Student: A methionine on one helix of this target, a bacterial response regulator receiver domain-containing protein, is ringed by nanobody side chains.

The target sequence is: MSELNFVLYVEDDPDIQMVAQMALEVVGGLALRACSSGREAVDAAQACQPDLILLDVMMPDMDGPTTLAALRQLPGTANTPVIFMTAKVQAAEVAHYKTLGAIGVIAKPFDPMQLAQQVRQLWQEAGL

The starting nanobody is: QLQLVESGGGLVQAGGSMRLSCAASRNDRIFFMGWHRQAPGKQRELVAKILGDKLFYADSVKGRFTISRDNTKNTVYLQMNSLKVEDTAVYYCAAFSMDEQELYWGQGTQVTVSS

Computed backbone of the complex, before any changes:
């Protein structure tokens, strides 16, 4: 089990990305690589080894589940824990994302003062 | 609905100074306030922001620009010194309201730096 220090964050909306980046880096003290698309995330993952992937579900062209499938083909991220971010957090949706291999789900919209702690809690609960 | 009103833009000679102001229409709890800019044909970029008591600046403006905030008025300022032609852009105020959990943008104010 590695310590949680470095997060690959994938979010196509630049306003949401900016707010989440502040929440994770400034409030949460996490190091972050922010990517604006699934393709950018796959390219970035070839050059870095994140402890965790925080991944938006709804993105144009390459959605969260598709992006995860691609990241799983890369040796550096094949086993990296993933948390999906989505507006749909009912039990059936959460169960579905866990069948895709996610350790959990975080609701959007999110509280920027709580986001990093939500991420840390899910990572801890996963006991990797 | 929270509104952000920028003021203070205009035309200035290179090497000169200018001060921008941005006032929020309500006294919301604010996660951050800051300034972004967009030059013609370029993407909007961060200039400076305040999050709590922490100040952040783009490398291109460090030492020349100073951001400050008057919490009693929910107003943020950008003091721009030693202006360069490259600083020419529309400057946008941004604020994230904790009460609405939403990011708001002003309409922008033009800053033009002539040689």
């Amino acid at each position: 089990m590695s310590e949680l220090n470095f997060v690959l964050y994938v979010e196509d909306d630049p306003d949401i990305q900016m707010v989440a980046q502040m929440a994770l880096e400034v409030v949460g003290g996490l190091a972050l690589r922010a990517c604006s698309s699934g393709r950018e995330a796959v390219d970035a993952a070839q050059a870095c080894q994140p402890d965790l992937i925080l991944l938006d579900v709804m993105m144009p062209d390459m959605d969260g589940p598709t992006t995860l499938a691609a990241l799983r083909q890369l040796p550096g991220t094949a086993n990296t824990p993933v948390i999906f971010m989505t507006a749909k957090v009912q039990a059936a949706e959460v169960a579905h994302y866990k069948t895709l291999g996610a350790i959990g789900v975080i609701a959007k919209p999110f509280d920027p003062m709580q986001l990093a702690q939500q991420v840390r809690q899910l990572w801890q609960e996963a006991g990797l | 609905q929270l509104q952000l009103v920028e003021s203070g833009g205009g035309l200035v000679q290179a090497g000169g100074s200018m001060r921008l102001s941005c006032a929020a229409s309500r006294n919301d709890r604010i996660f951050f306030m800051g300034w972004h800019r967009q030059a013609p044909g370029k993407q909007r970029e961060l200039v400076a922001k305040i999050l709590g008591d922490k100040l952040f600046y783009a490398d291109s403006v460090k030492g020349r620009f100073t951001i400050s905030r008057d919490n009693t008025k929910n107003t943020v300022y950008l003091q721009m010194n030693s202006l360069k032609v490259e600083d020419t852009a529309v400057y946008y105020c941004a604020a994230f309201s904790m009460d609405e959990q939403e990011l708001y943008w002003g309409q922008g104010t033009q800053v033009t730096v002539s040689s």

What surrounds that methionine?

Tutor: It is target Met22, on a helical face with Asp15, Met18, Val19, Ala23, Val26 and Val27. A target loop, Pro109 to Met113, lies alongside. Numbering is sequential along each chain, with no antibody scheme. All structures and binding changes here are computational predictions, not observations. Each nanobody mutant is compared with the incumbent, the best design so far.

Student: What does Leu51 to Met do in CDR2?

Tutor: Computed binding goes down. Leucine rests against target Met22 and Val26, and methionine keeps both while reaching Val27. The contacts don't explain the drop, though a more flexible chain may cost more to hold still.

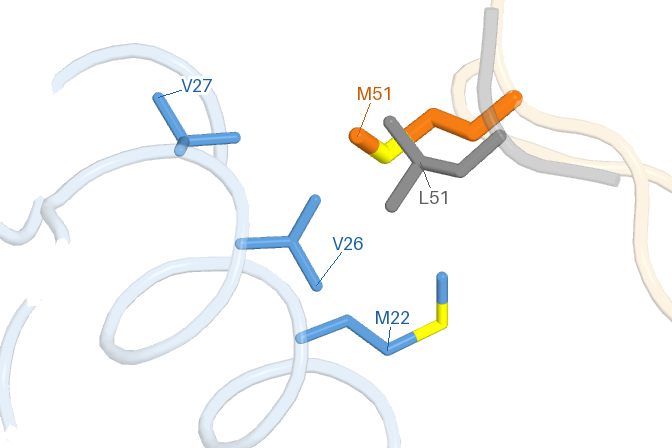
Leu51 to Met, with the old side chain gray, the new one orange, and target Met22, Val26 and Val27 blue. Throughout, dashed lines are the polar contacts of just the one model drawn; the description keeps to bonds found in a majority of the models.

Student: And Phe31 to Ile, in CDR1?

Tutor: Predicted affinity decreases sharply. The phenylalanine bridges the target's helix, at Val19, Met22, Ala23 and Val27, and its loop, at Pro112 and Met113. The mutant cannot be placed reliably. Isoleucine is also hydrophobic, but probably too short to span that gap.

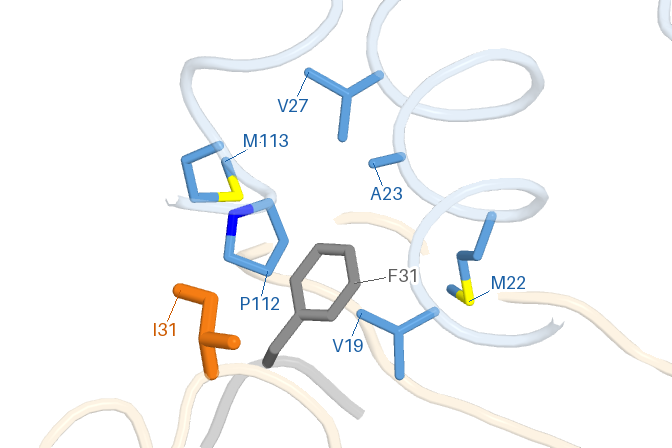
Phe31 to Ile, among target Val19, Met22, Ala23, Val27, Pro112 and Met113.

Student: What about Phe32 to Leu, Leu55 to Ala and Phe56 to Gly together?

Tutor: That mutant ranks lower, and its position on the target is uncertain. In the incumbent, Phe32 of CDR1 covers target Met18 and Met22, Phe56 of CDR2 meets Val26, and Leu55 has no lasting contact. Losing the rings plausibly uncovers hydrophobic surface, but no single mutation can be blamed.

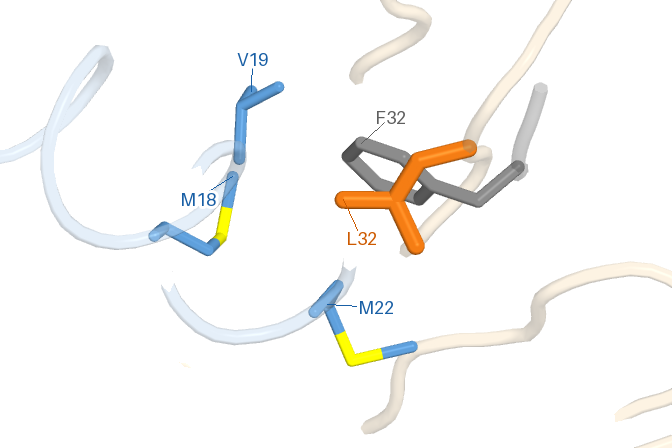
Phe32 to Leu, beside target Met18, Val19 and Met22.

Student: How do Phe31 to Leu, Lys49 to Ala and Leu51 to Ile fare?

Tutor: They are expected to reduce affinity greatly. All the original side chains lean on target Met22, the lysine presumably through its hydrocarbon stem. No dependable arrangement emerges for the mutant, perhaps because shortening and reshaping them loosens the fit around that methionine.

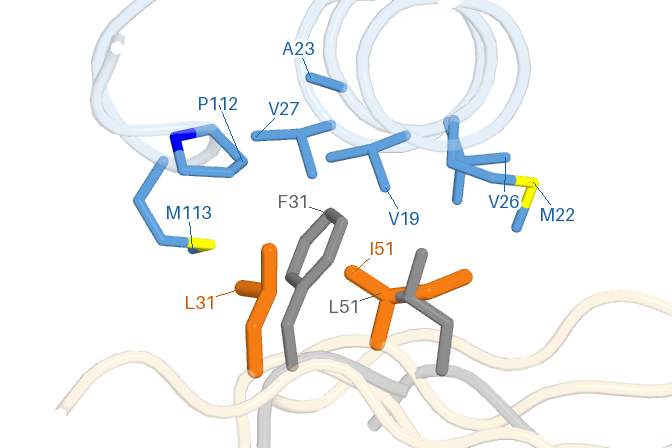
Phe31 to Leu and Leu51 to Ile, with target residues including Met22, Val26 and Pro112.

Student: What happens with Phe96 to Tyr, in CDR3?

Tutor: Predicted affinity increases, and this mutant becomes the incumbent. The ring still lies against target Val19 and Pro112, while binder Gln101 gains contact with target Pro109. Tyrosine adds only a hydroxyl, which may help settle CDR3 beside the target loop without sacrificing ring packing.

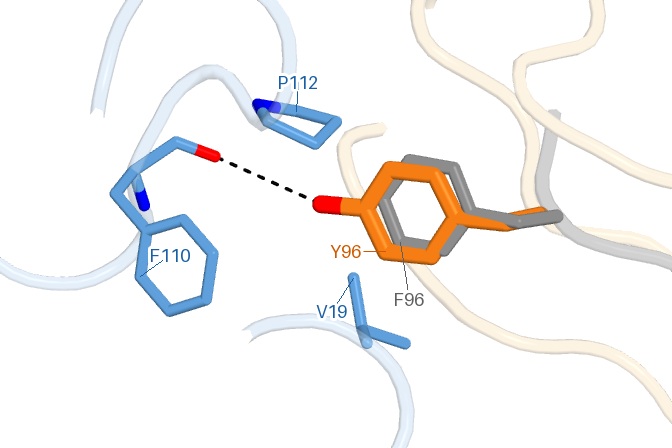
Phe96 to Tyr, near target Val19, Phe110 and Pro112.

Student: From there, what about Leu51 to Glu, Lys54 to Met and Leu103 to Asn?

Tutor: Computed binding goes down steeply, with no trustworthy placement. Leu51 normally covers target Met22 and Val26, Lys54 grazes Val26, and Leu103 in CDR3 meets target Asp15 and Met18. Polar replacements for the leucines would be costly to bury, a likely contributor.

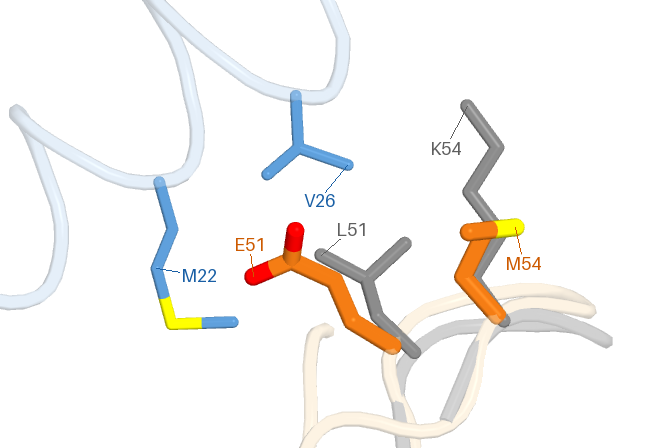
Leu51 to Glu and Lys54 to Met, overlaid on the incumbent's pose by target Met22 and Val26.

Student: And Phe32 to Gly, Leu51 to His and Tyr96 to Ile?

Tutor: This combination ranks far lower. The original residues cover target Met22, Val26, Val19 and Pro112 between them. The new contacts are unclear, but removing the rings at 32 and 96 while making 51 more polar probably weakens packing on both helix and loop.

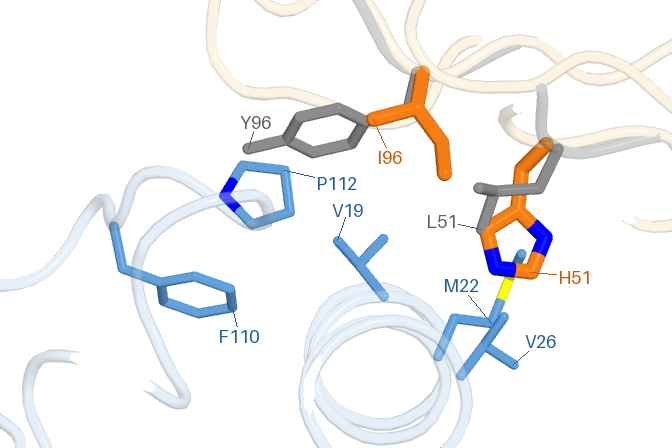
Tyr96 to Ile and Leu51 to His, overlaid on the incumbent's pose with target Val19, Met22, Val26, Phe110 and Pro112.

Student: What comes of Leu51 to Lys, Lys54 to Met and Gln101 to Glu?

Tutor: A large decrease in predicted affinity, and no well-defined complex. The incumbent's Gln101 touches target Pro109 and hydrogen-bonds to the Phe110 backbone. Glutamate's side chain cannot donate a hydrogen bond, and Lys51 would bring charge to target Met22 and Val26. Either could matter.

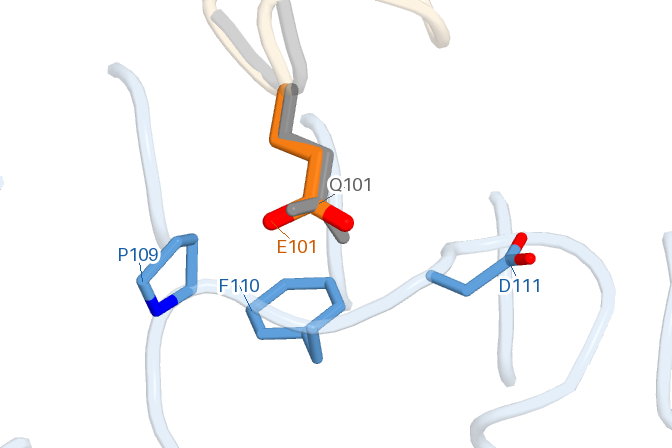
Gln101 to Glu, overlaid on the incumbent's pose beside target Pro109, Phe110 and Asp111.

Student: How about Met98 to Leu with Gln101 to Lys, both in CDR3?

Tutor: Computed binding goes up, so both carry forward. Met98 touches only target Met113 in the incumbent, whereas leucine also reaches Pro112. Lys101 stays on target Pro109 but gives up the backbone hydrogen bond. Leucine may fit more snugly, or lysine may suit the target's nearby Asp111; their effects aren't separated.

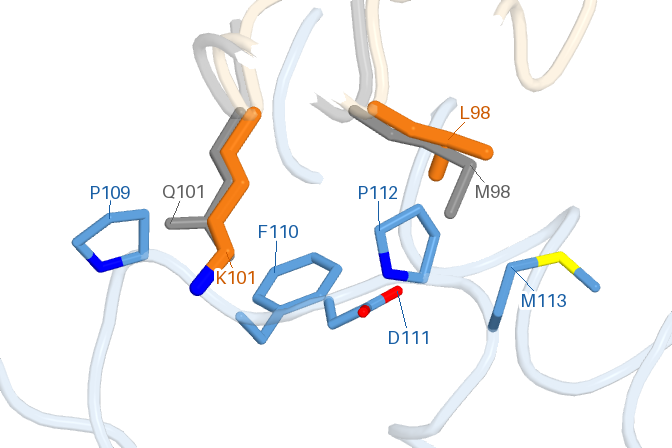
Met98 to Leu and Gln101 to Lys, along target Pro109 through Met113.

Student: What of Lys54 to Arg, Lys101 to Leu and Glu102 to Lys?

Tutor: Together they are expected to enhance affinity, giving a new incumbent. Arg54 rests on target Val26, which lysine only brushes. Leu101 extends from target Pro109 to Phe110 and Asp111, and binder Tyr96 gains a hydrogen bond to the Phe110 backbone. Position 102 makes no consistent contact either way. Closer packing along the loop is a plausible cause, though the credit belongs to the set.

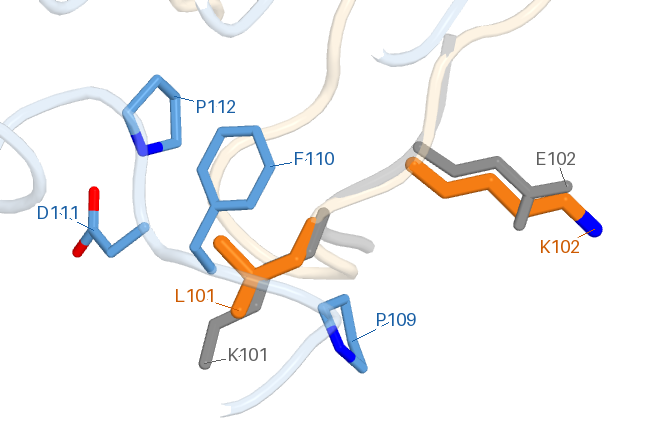
Lys101 to Leu and Glu102 to Lys, with target Pro109 through Pro112.

Student: What does Tyr96 to Lys do alone?

Tutor: Predicted affinity decreases greatly, and the binding geometry becomes uncertain. Tyrosine offers a flat surface to target Val19 and Pro112, plus that backbone hydrogen bond. A flexible, charged chain seems a poor substitute in such a nonpolar spot.

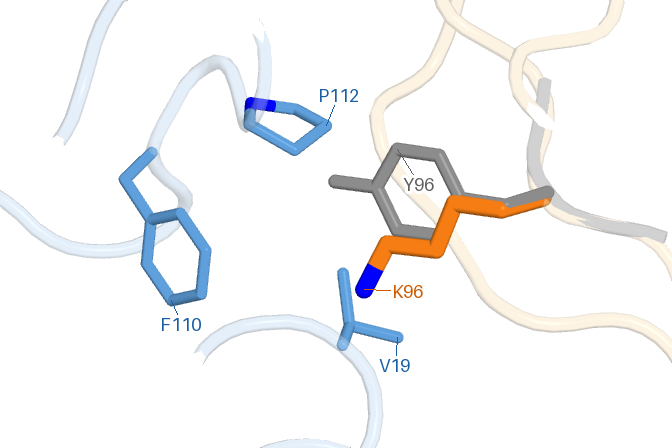
Tyr96 to Lys, overlaid on the incumbent's pose near target Val19, Phe110 and Pro112.

Student: And Phe31 to Asn, Phe32 to Arg and Phe56 to Val?

Tutor: The mutant ranks far lower and has no reliable placement. These rings cover the target helix from Met18 to Val27, with Phe31 also reaching the loop. Asparagine and arginine favor water, and valine has less reach, so much of that hydrophobic cover is probably lost.

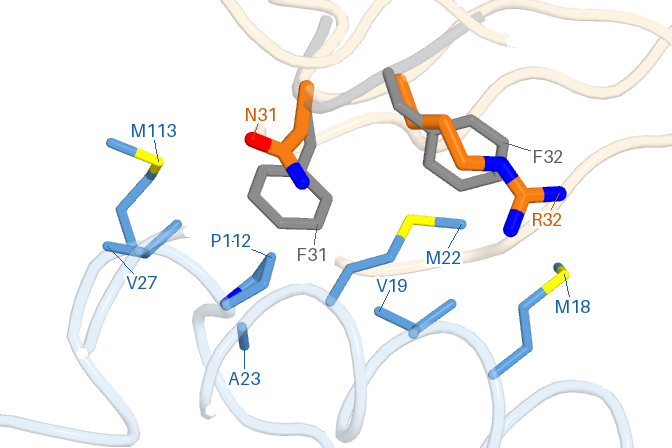
Phe31 to Asn and Phe32 to Arg, overlaid on the incumbent's pose with target residues including Met18, Met22 and Pro112.

Student: What about Phe32 to Val with Phe56 to Lys?

Tutor: Computed binding goes down a long way. Val32 keeps target Met22 but misses Met18, and Lys56 doesn't hold Val26. Binder His36 and Leu103 also lose Met18, while binder Trp105 loses its hydrogen bond to target Asp15. This suggests that one or both rings help seat their neighbors.

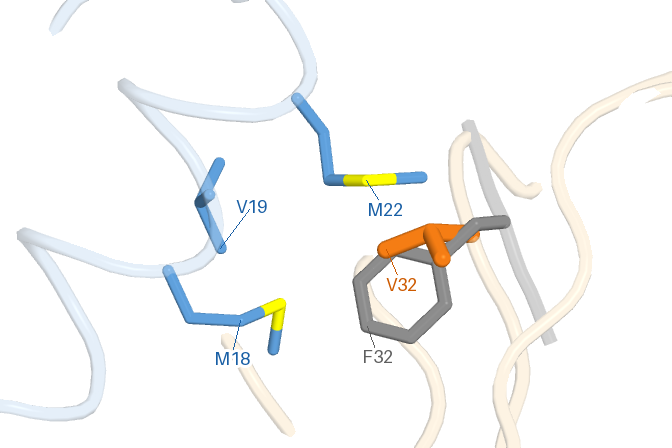
Phe32 to Val, next to target Met18, Val19 and Met22.

Student: How do Phe31 to Trp, Phe56 to Tyr and Leu101 to Gly compare?

Tutor: They are expected to reduce affinity substantially. Trp31 loses target Val19, Tyr56 only skims Val26, and Gly101 lets go of the loop. Binder Tyr96 loses its hydrogen bond, and Leu98 leaves target Pro112 and Met113. Either extra bulk at 31 or the missing side chain at 101 could unseat CDR3.

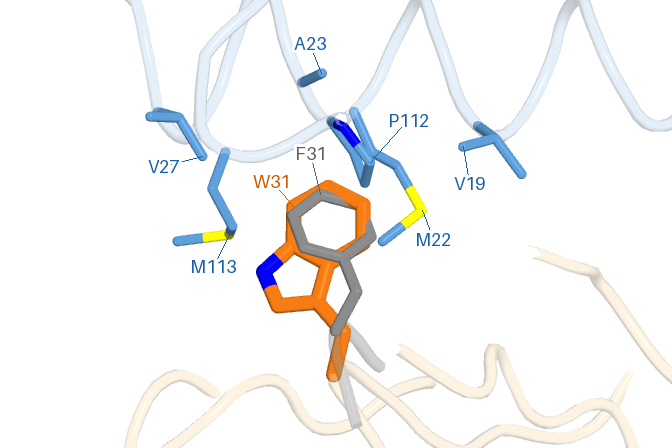
Phe31 to Trp, among target Val19, Met22, Ala23, Val27, Pro112 and Met113.

Student: What is the effect of Leu103 to Ala?

Tutor: Predicted affinity decreases markedly. Alanine still touches target Asp15 but no longer reaches Met18. Target Phe110 also loses its hydrogen bond from binder Tyr96 and its packing with Leu101. Leucine's length therefore appears both to cover the helix and to brace CDR3.

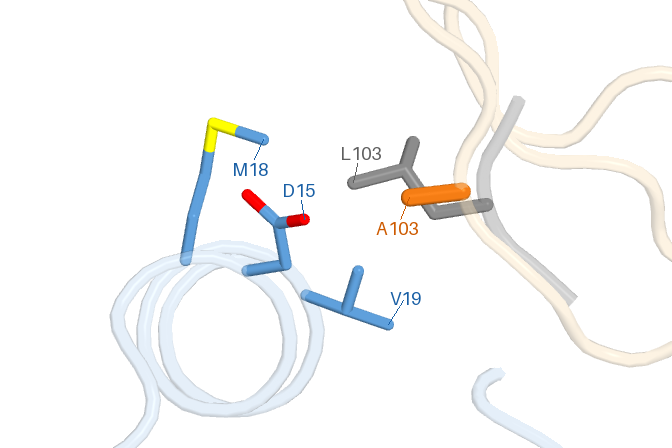
Leu103 to Ala, beside target Asp15, Met18 and Val19.

Student: And Phe32 to Trp?

Tutor: It ranks much lower. Phenylalanine spans target Met18 and Met22, but tryptophan keeps only Met18, which binder Leu103 now loses. The larger ring probably cannot sit between the methionines in the same way.

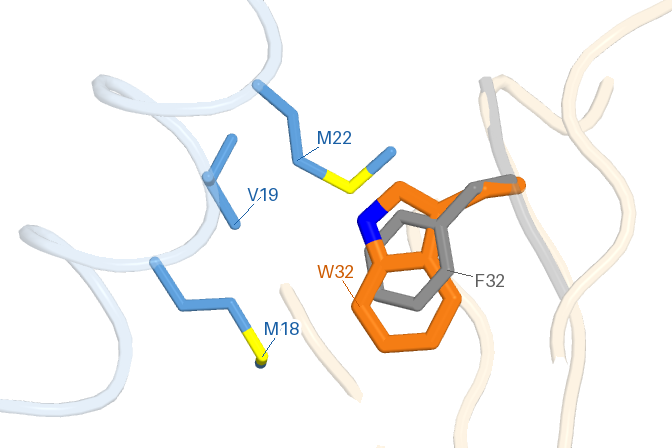
Phe32 to Trp, with target Met18, Val19 and Met22.

Student: What happens with Leu51 to Arg?

Tutor: Computed binding goes down sharply. Arginine stays on target Met22 but trades Val26 for Met113. Its reach apparently doesn't compensate for leaving the valine and placing a charge among nonpolar side chains.

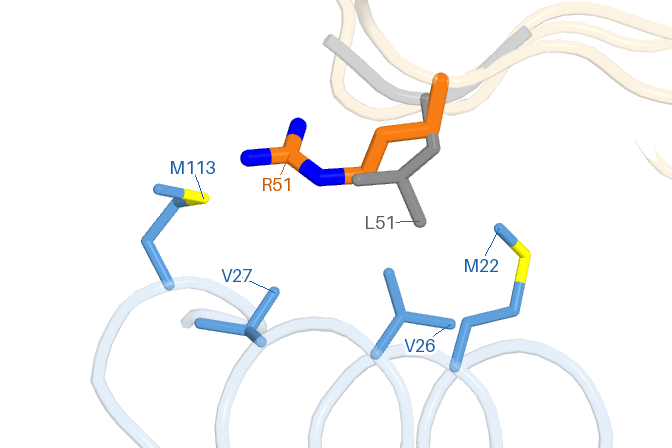
Leu51 to Arg, near target Met22, Val26, Val27 and Met113.

Student: What about Phe31 to Met, Arg54 to Leu and Phe56 to Leu?

Tutor: Predicted affinity decreases by a wide margin. Met31 retains target Pro112 and Met113 but loses the helix. Leu54 keeps target Val26, while Leu56 slips off it. Binder Tyr96 and Leu101 also lose their hold on target Phe110. Every replacement is hydrophobic, which suggests that shape matters too.

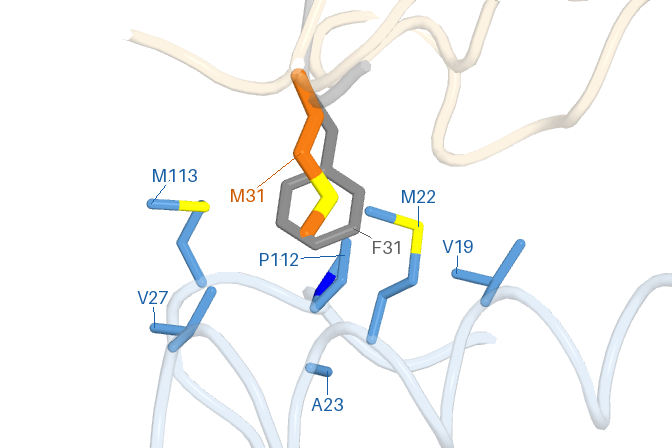
Phe31 to Met, among target Val19, Met22, Ala23, Val27, Pro112 and Met113.

Student: Which design is best overall?

Tutor: The incumbent carrying Lys54 to Arg, Phe96 to Tyr, Met98 to Leu, Gln101 to Leu and Glu102 to Lys. It ranks far higher than the start, and its interface is predicted with confidence.

Its sequence is: QLQLVESGGGLVQAGGSMRLSCAASRNDRIFFMGWHRQAPGKQRELVAKILGDRLFYADSVKGRFTISRDNTKNTVYLQMNSLKVEDTAVYYCAAYSLDELKLYWGQGTQVTVSS

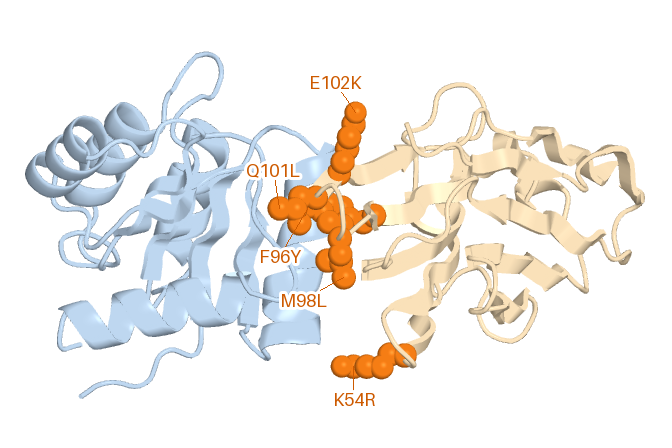
The final complex, with the target pale blue, the nanobody pale orange, and side chains that differ from the start as orange spheres.

Student: So what does this target want from a binder?

Tutor: The predictions favor closely fitted hydrophobic cover over both helix and loop. On the binder, that means Phe31 bridging the two, Phe32 across target Met18 and Met22, and Leu51 between Met22 and Val26. Leu103 covers target Met18 alongside framework His36 and Trp105, the latter hydrogen-bonding to target Asp15. Binder Lys49, Arg54 and Phe56 complete the helix contacts, though their individual worth is not isolated.

The predicted gains come with changes mostly facing the target loop: a tyrosine at 96 that packs and can hydrogen-bond to the Phe110 backbone, and leucines at 98 and 101, each favored as part of a combination. The predictions argue against charge at 51 or 96, trimming Leu103, and exchanging the phenylalanines at 31 and 32 for either smaller or bulkier side chains.